# Mutations in an antibody Fv directed at Enterococcus italicus Csm2

A phenylalanine near the C-terminus of the target, the CRISPR system Cms protein Csm2 from Enterococcus italicus, lay between the heavy and light chains of the starting antibody Fv. All structures and binding effects described here were computed, not measured.

Target sequence: MELAKTKTGEMIDLNFARKVVEENKRVKDNRGRQEIVLFNGLTTSKLRNLLELINHVYTKVYNSDDTTLSEDVRDELEYLKVKFAYESGREPAVRTFIEKTYVDKLVDVVLKKNTKKIFLDYCKYFEALVAYAKFYRMGD

Starting Fv: VH: QITLKESGPTLVKPTQTLTLTCTVSGFSLSSSVVNWIRQPPGKALEWLGVIWDQGYYHYNAAFMSRLTITKDNSKNQVVLTMNNMDPVDTATYYCARIDLQNFVFGALYWGQGTLVTVSS VL: DIQMTQSPSSLSASVGDRVTITCKASQDVYLLLAWYQQKPGKAPKLLIYDISNRATGVPDRFSGSGYGTDFTFTISSLQPEDIATYFCQQIFSAPWTFGQGTKLEIK

Structure prediction before any mutation:
Amino acid sequence: MELAKTKTGEMIDLNFARKVVEENKRVKDNRGRQEIVLFNGLTTSKLRNLLELINHVYTKVYNSDDTTLSEDVRDELEYLKVKFAYESGREPAVRTFIEKTYVDKLVDVVLKKNTKKIFLDYCKYFEALVAYAKFYRMGD
Amino acid sequence: QITLKESGPTLVKPTQTLTLTCTVSGFSLSSSVVNWIRQPPGKALEWLGVIWDQGYYHYNAAFMSRLTITKDNSKNQVVLTMNNMDPVDTATYYCARIDLQNFVFGALYWGQGTLVTVSS
Amino acid sequence: DIQMTQSPSSLSASVGDRVTITCKASQDVYLLLAWYQQKPGKAPKLLIYDISNRATGVPDRFSGSGYGTDFTFTISSLQPEDIATYFCQQIFSAPWTFGQGTKLEIK
Repeated sequence: MELAKTKTGEMIDLNFARKVVEENKRVKDNRGRQEIVLFNGLTTSKLRNLLELINHVYTKVYNSDDTTLSEDVRDELEYLKVKFAYESGREPAVRTFIEKTYVDKLVDVVLKKNTKKIFLDYCKYFEALVAYAKFYRMGD
Repeated sequence: QITLKESGPTLVKPTQTLTLTCTVSGFSLSSSVVNWIRQPPGKALEWLGVIWDQGYYHYNAAFMSRLTITKDNSKNQVVLTMNNMDPVDTATYYCARIDLQNFVFGALYWGQGTLVTVSS
Repeated sequence: DIQMTQSPSSLSASVGDRVTITCKASQDVYLLLAWYQQKPGKAPKLLIYDISNRATGVPDRFSGSGYGTDFTFTISSLQPEDIATYFCQQIFSAPWTFGQGTKLEIK
């Protein structure tokens, strides 16, 4: 999986998904009990809701025989960027998540390369972010 | 060499409190995630709980009223305490480590297990 | 709680056969799905984590796959030393539940 590179030249792959969650993990003391905080307060429920925005498209593409993305799928990906921008404006934690993980900018990479493989790799990357985040936020 | 070892084996009478100590070596306990898991004879594995540190842990709701897991980094020990034991709690008890440093999301290292028998 | 339903509960196969075991989660567990091998009298051994990643030292004949809530563990060519009980486990949401196990025997 090779989606894109960060501003500093780091490859955005499943190792990066793990690393970026770890780097944005902080321990907060709450009256003698320590809590793990991700991306300055992002809940795994909100993160799961962001992932649900692409699950619908994932099913369409996964079941398709085509090696490129249909016009319908491309339109849904453009709308996904609008949803990310909306959620970023509402919650600072979502904005931090999107900025640190590149999930919005990677949609542009998927649209440019226009392949089933790159879209499925993007979905795997996003699912990895959710999985690693949920691991640290077990009670959510 | 990474090792985990549960204390015991232990015979406990009904209503008594079980205390098991998992002694670890070959890794830093302070940066580790340790589970307790049990297996009744001939049955499936049953997850009891996990501890990251004293302030961050999670227990299986089915046991949380009588279960406590604590971690003493200076002694390299993780301790399971389970109150009000019953014959149905007879099982082999394991401590197991998730290797966060290598991002292995599964219990890669297990103790050999210790039999806990609950009977009159 | 997320229930892990494993099937079949037991099976018998010949050396060299392809063996498939399935595990179904009651909700999405994303990538946090593991498979374990347990031989009699021994602690479980992690074979597969994150659906499809082999743990260090695990032979290539062991593989995992899955999507959504449906997961498959495969032994591509059964060997005599593979006699064991196999368990899936999710570690996405506490309690980190196991499947009931699949007992594998060789004919």

Numbering is sequential along each chain, with binder residues marked heavy or light. The phenylalanine, target F135, was surrounded by heavy W52, I98, L100 and F105 and light L32, I91 and W96. Each variant was compared with the parent sequence, the best design at that point.

## Heavy Y57D

Judged against the parent sequence, the heavy Y57D variant's predicted hold on the target was neither firmer nor looser. The CDR-H2 tyrosine had lain against target R33 and hydrogen-bonded to it. Aspartate made a salt bridge and a backbone hydrogen bond to the same arginine, apparently an even exchange, and was not kept.

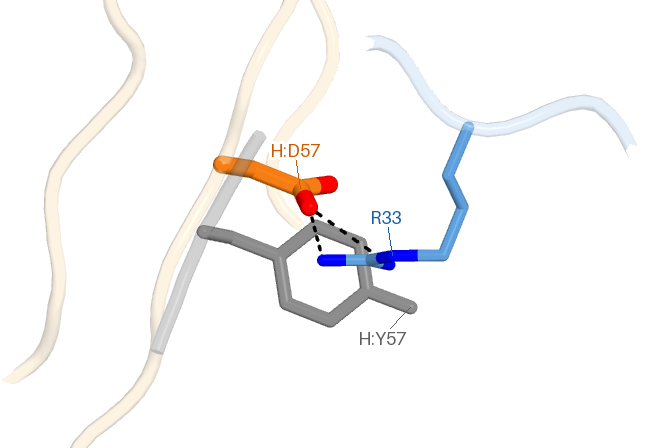
Heavy Y57D beside target R33, with the old side chain gray, the new one orange and the target blue. These views use one predicted model apiece and draw its polar contacts as dashes; the text counts only contacts that most of the models share.

## Light L31H

With light L31H swapped in, the Fv was predicted to be a weaker binder. The CDR-L1 leucine had rested on target A128. Histidine could not be placed reliably, so a mismatch between its polar ring and this nonpolar spot remained conjecture.

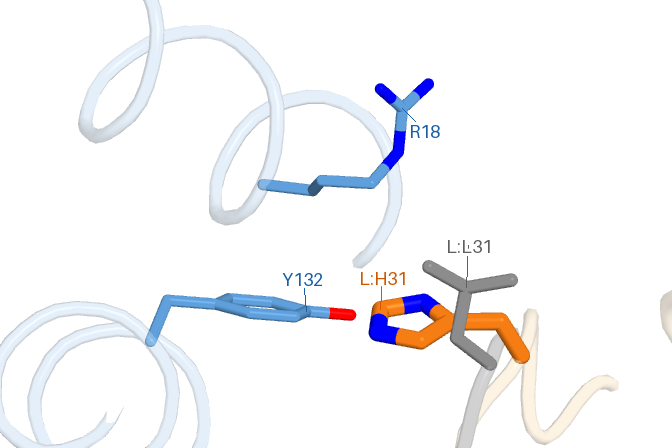
Light L31H near target R18 and Y132, with the old binder overlaid on the new pose.

## Heavy F103W

Heavy F103W left the computed stability of the complex about unchanged. The CDR-H3 phenylalanine had contacted target R18 and E22. The variant's pose was too uncertain to show what the larger ring did, and phenylalanine stayed.

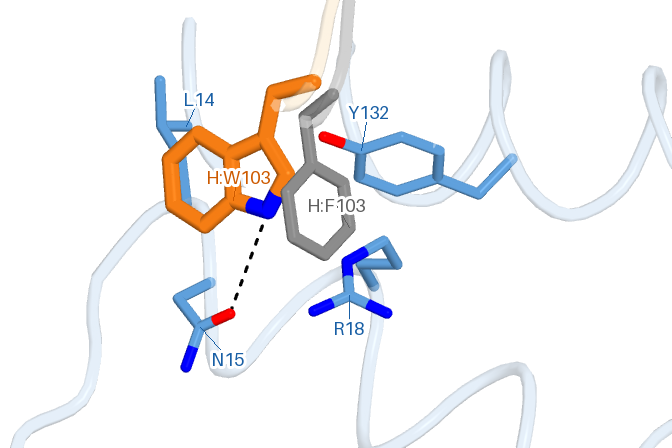
Heavy F103W near target L14, N15, R18 and Y132, with the old binder overlaid on the new pose.

## Light Y30F

The sequence containing light Y30F was predicted to bind more loosely. The CDR-L1 tyrosine had touched target L51, E127 and V130. Only its hydroxyl was removed, and no dependable pose was available to explain the loss.

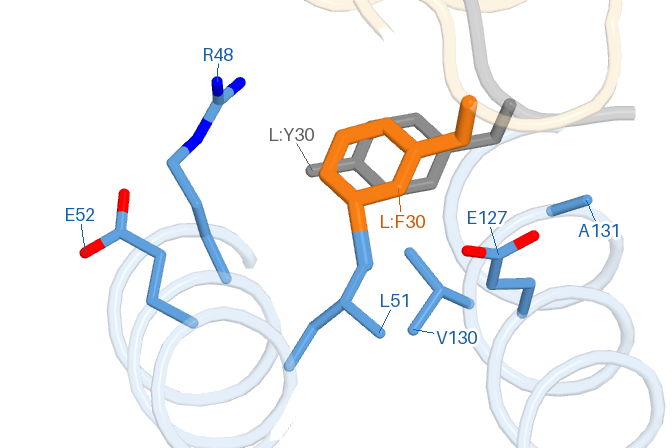
Light Y30F with target L51, E127 and V130.

## Light L31P

The light L31P variant had a firmer predicted hold and became the parent sequence. Proline kept leucine's contact with target A128 and added target Y132. Light D50 reached target R18 and Y132, light Y30 moved from target L51 to K124, and light Y67 left target Y58. A compact, nonpolar ring that restricts the backbone may have seated CDR-L1 against the helix better than leucine or histidine did.

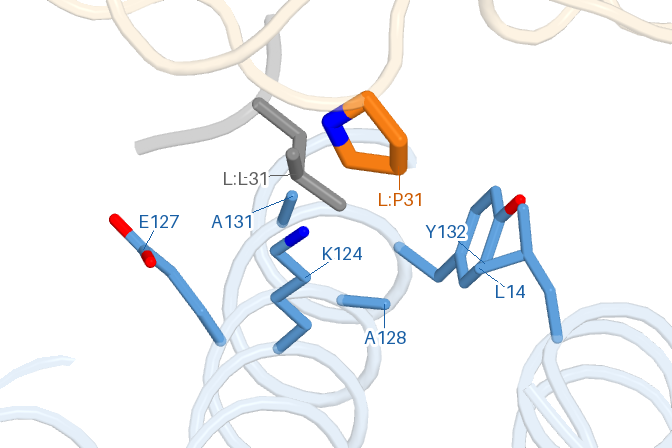
Light L31P with target L14, K124, A128 and Y132.

## Light Y30F alongside light P31

Swapping light Y30F into the new parent sequence gave much the same predicted binding, and tyrosine was retained. The ring stayed on target K124 and exchanged target E127 for L14. Since the same mutation had been unfavorable earlier, its cost seemed to depend on the neighboring residue.

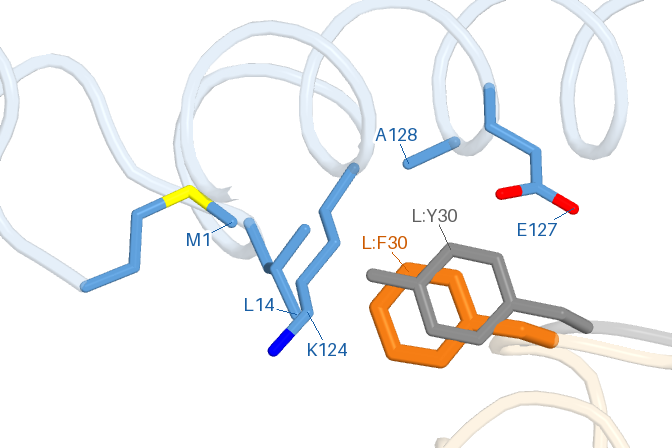
Light Y30F with target L14, K124 and E127.

## Light F92M

Light F92M had no clear effect on the modelled stability of the complex. The CDR-L3 phenylalanine had covered target A131 and K134, whereas methionine reached only A131. Packing against the lysine therefore appeared dispensable, although CDR-H2 contacts shifted too.

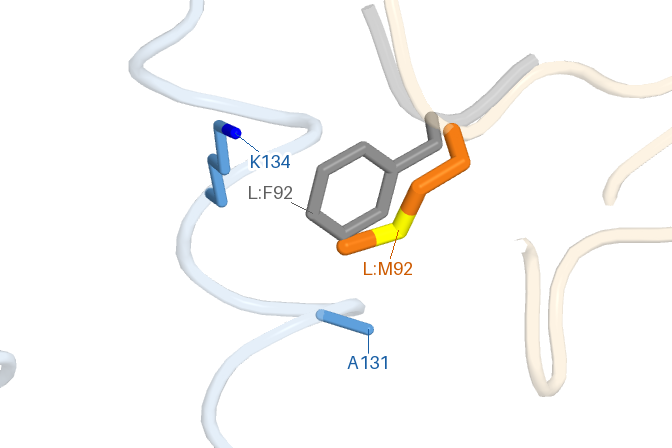
Light F92M with target A131 and K134.

## Light I91F

The sequence containing light I91F was expected to bind less tightly. Both side chains at this CDR-L3 position met target F135, but light Y30, P31 and D50 lost their respective contacts with target K124, A128 and R18. The bulkier ring may have displaced the light chain, at a cost that new CDR-H2 contacts did not repay.

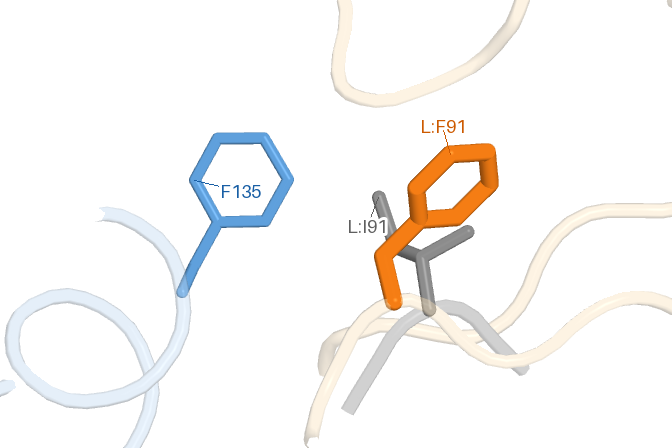
Light I91F with target F135.

## Heavy L100Y

Relative to the parent sequence, heavy L100Y neither tightened nor loosened the predicted hold. The CDR-H3 leucine had touched target F135, and tyrosine extended to target E22 and Y136 as well. The broader footprint brought no evident benefit, so leucine remained.

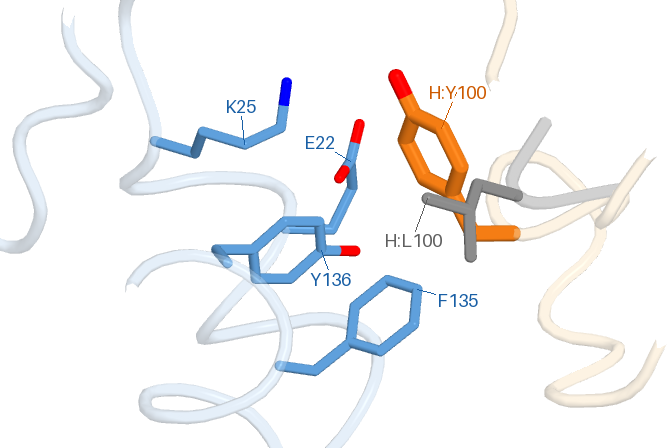
Heavy L100Y with target E22, F135 and Y136.

## Heavy Y56N

Introducing heavy Y56N produced a far stronger predicted binder, and the mutation was carried forward. The CDR-H2 tyrosine had leaned on target Q34 and I36. Asparagine instead engaged the target's C-terminal tail, hydrogen-bonding to the backbone of M138 and D140 and packing against G139 and D140. Its short amide probably suited the exposed peptide groups, which in a loop are often free to take partners. Heavy W52 also gained target G139, and light P31 gained target L14, while some contacts, including heavy W52 with target Y136, disappeared.

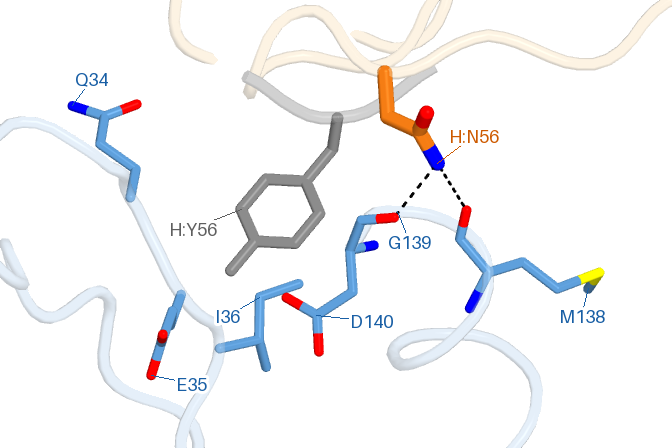
Heavy Y56N with target Q34, I36, M138, G139 and D140.

## Light D28H

Light D28H left the complex about as stable as before in the predictions. The CDR-L1 aspartate had sat near the like-charged target E127, which histidine only grazed. Removing the charge did not help, suggesting that any repulsion was mild.

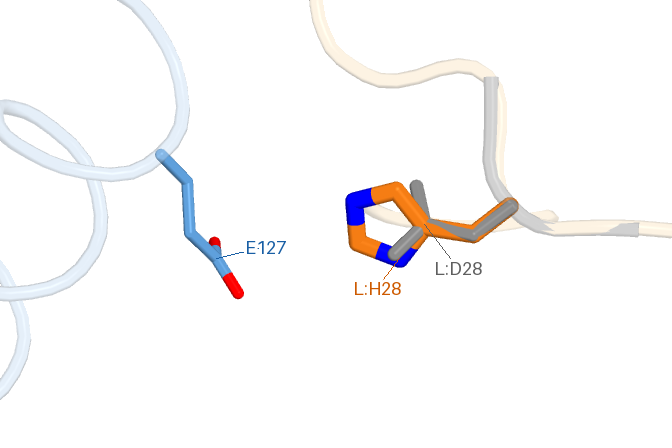
Light D28H with target E127.

## Heavy F105I

The sequence containing heavy F105I was predicted to bind more tightly and became the parent sequence. The CDR-H3 phenylalanine had contacted target R18, Y132, F135 and Y136, and isoleucine kept all but Y136. Light F92 gained packing and a backbone hydrogen bond with target K134, although heavy L100 left target F135 and heavy F103 stopped packing against target R18. The smaller, branched side chain may have let the Fv settle more comfortably on the helix while preserving nonpolar contact.

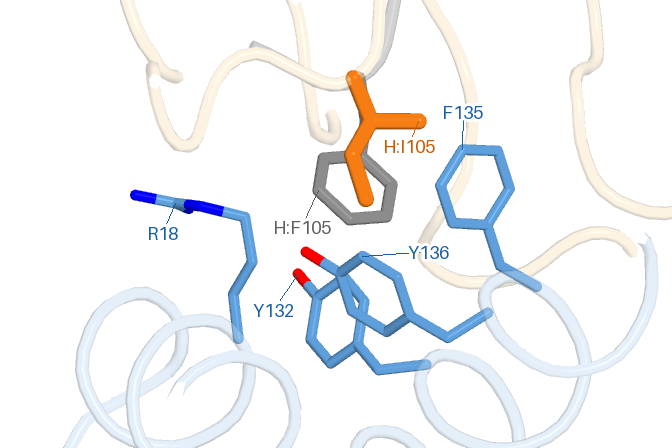
Heavy F105I with target R18, Y132, F135 and Y136.

## Light D28I

The light D28I variant's computed hold matched that of the parent sequence. Like histidine, isoleucine removed the negative charge near target E127 and scarcely reached that residue. This again suggested a peripheral position, and aspartate stayed.

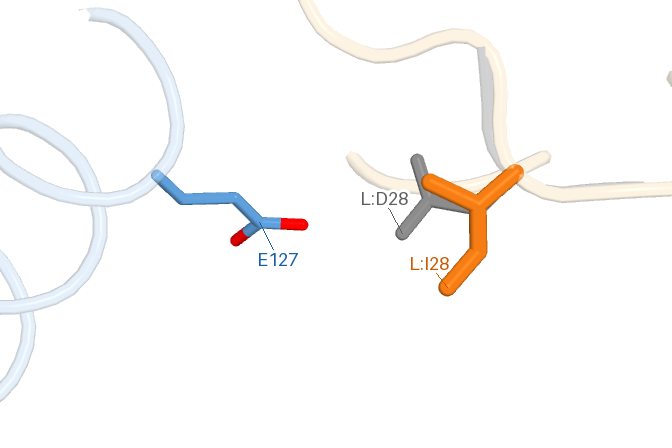
Light D28I with target E127.

## Heavy N56H

With heavy N56H in place, the Fv was expected to bind much like the parent sequence. Histidine preserved the packing against target G139 and D140 and the hydrogen bond to the D140 backbone, but lost the bond to target M138. Its polar ring seemed an adequate substitute, though asparagine was kept.

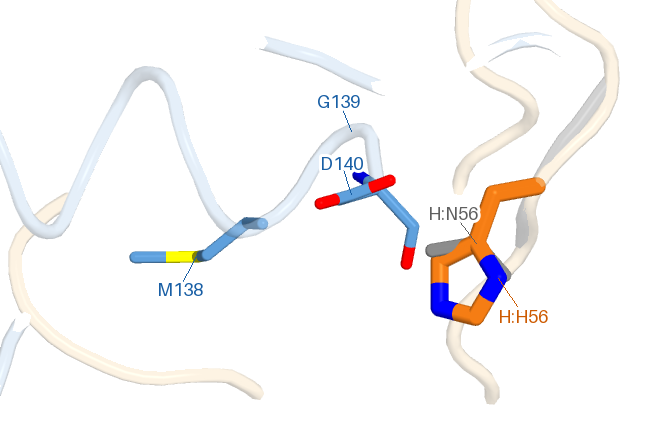
Heavy N56H with target M138, G139 and D140.

## Light F92Q

The predicted outcome of light F92Q was a complex of similar stability. Phenylalanine had packed against target A131 and K134, with a backbone hydrogen bond to the lysine. Glutamine merely brushed those residues and target M138. As with methionine, the result implied that an aromatic ring was not essential here.

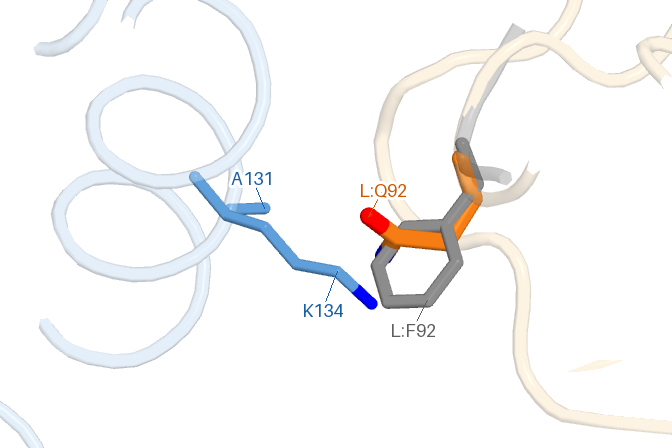
Light F92Q with target A131 and K134.

## Light I91L

The sequence containing light I91L bound with essentially unchanged tightness in the model. Isoleucine had rested on target F135, whereas leucine made only glancing contact with target F135 and M138. The position appeared to accept an aliphatic residue of equal size more readily than phenylalanine. Isoleucine was retained.

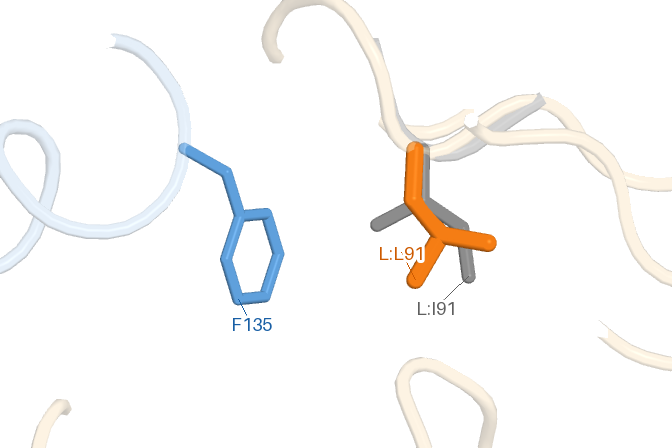
Light I91L with target F135.

## Light Y30F alongside light P31, heavy N56 and heavy I105

Against this parent sequence, the light Y30F variant's predicted hold was no firmer and no looser. Both rings lay against target K124, E127 and A128. The hydroxyl again seemed to matter little with proline next door, and the mutation was not adopted.

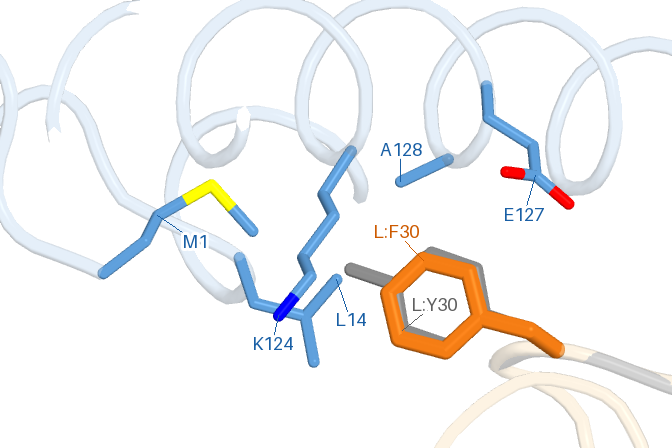
Light Y30F with target K124, E127 and A128.

## Light F92E

Swapping in light F92E yielded a weaker predicted binder. Glutamate formed a salt bridge with target K134 but gave up phenylalanine's packing against target A131 and K134 and the backbone hydrogen bond. Glutamine had shed much the same contacts without penalty, so charge was the likelier cause. The salt bridge may not have repaid the cost of stripping water from a carboxylate.

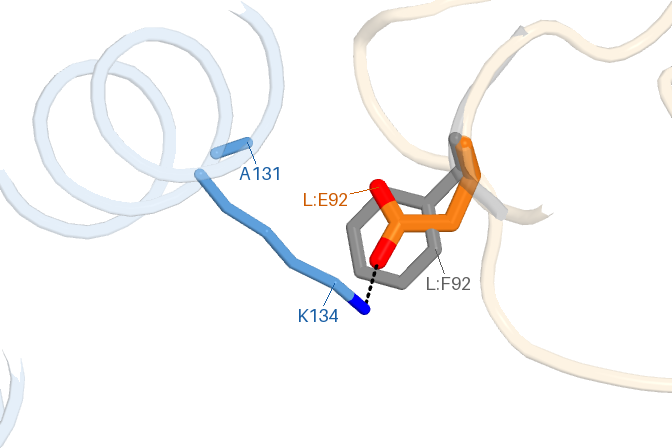
Light F92E with target A131 and K134.

## Heavy N56Y

Heavy N56Y, a return to the starting residue, destabilized the modelled complex. Tyrosine still touched target G139 and D140, but its hydrogen bonds went to target R33 and the Q34 backbone instead of the tail. Light F92 also lost its contacts with target K134. This supported the inference that bonding to the tail backbone, shared by asparagine and histidine, was what mattered here.

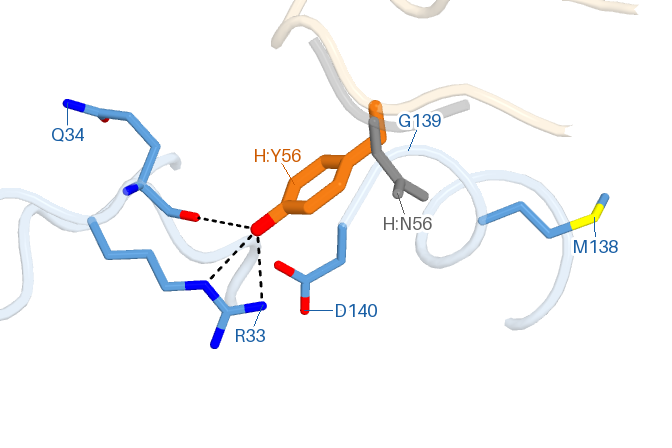
Heavy N56Y with target R33, Q34, M138, G139 and D140.

## Light L31P, heavy Y56N and heavy F105I together

The best design carried light L31P, heavy Y56N and heavy F105I. It was predicted to bind far better than the starting Fv, and its interface was modelled with confidence.

Final Fv: VH: QITLKESGPTLVKPTQTLTLTCTVSGFSLSSSVVNWIRQPPGKALEWLGVIWDQGNYHYNAAFMSRLTITKDNSKNQVVLTMNNMDPVDTATYYCARIDLQNFVIGALYWGQGTLVTVSS VL: DIQMTQSPSSLSASVGDRVTITCKASQDVYPLLAWYQQKPGKAPKLLIYDISNRATGVPDRFSGSGYGTDFTFTISSLQPEDIATYFCQQIFSAPWTFGQGTKLEIK

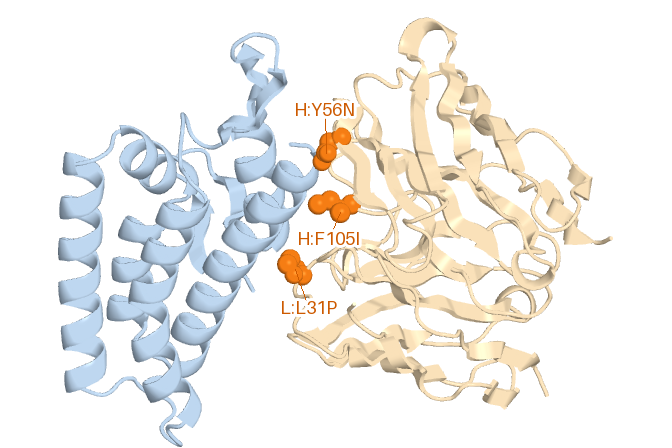
The whole final complex, with the target pale blue, the binder pale orange and the mutated side chains as orange spheres.

## What the predictions favored

The predictions favored a nonpolar enclosure for target F135, formed by heavy W52 and I105 and light L32, I91 and W96, with the tryptophans also covering target M138. Beside it, light D50 made a salt bridge with target R18 and a hydrogen bond to target Y132. Of these positions only heavy 105 and light 91 were varied, and both favored a medium-sized aliphatic side chain over phenylalanine.

The largest predicted gain came at heavy 56, which called for a compact polar residue, asparagine or histidine, able to hydrogen-bond to the backbone of the target's tail. Light 31 favored proline against target L14, A128 and Y132. Light 28 and heavy 57, 100 and 103 tolerated the mutations tried without benefit, and light 92 accepted the uncharged replacements.

The choices to avoid were tyrosine at heavy 56, phenylalanine at light 91 or heavy 105, histidine at light 31, glutamate at light 92, and phenylalanine at light 30 when leucine followed it. Added bulk or a new salt bridge did not by itself improve predicted binding, and every gain came from a smaller side chain that appeared to fit its site better.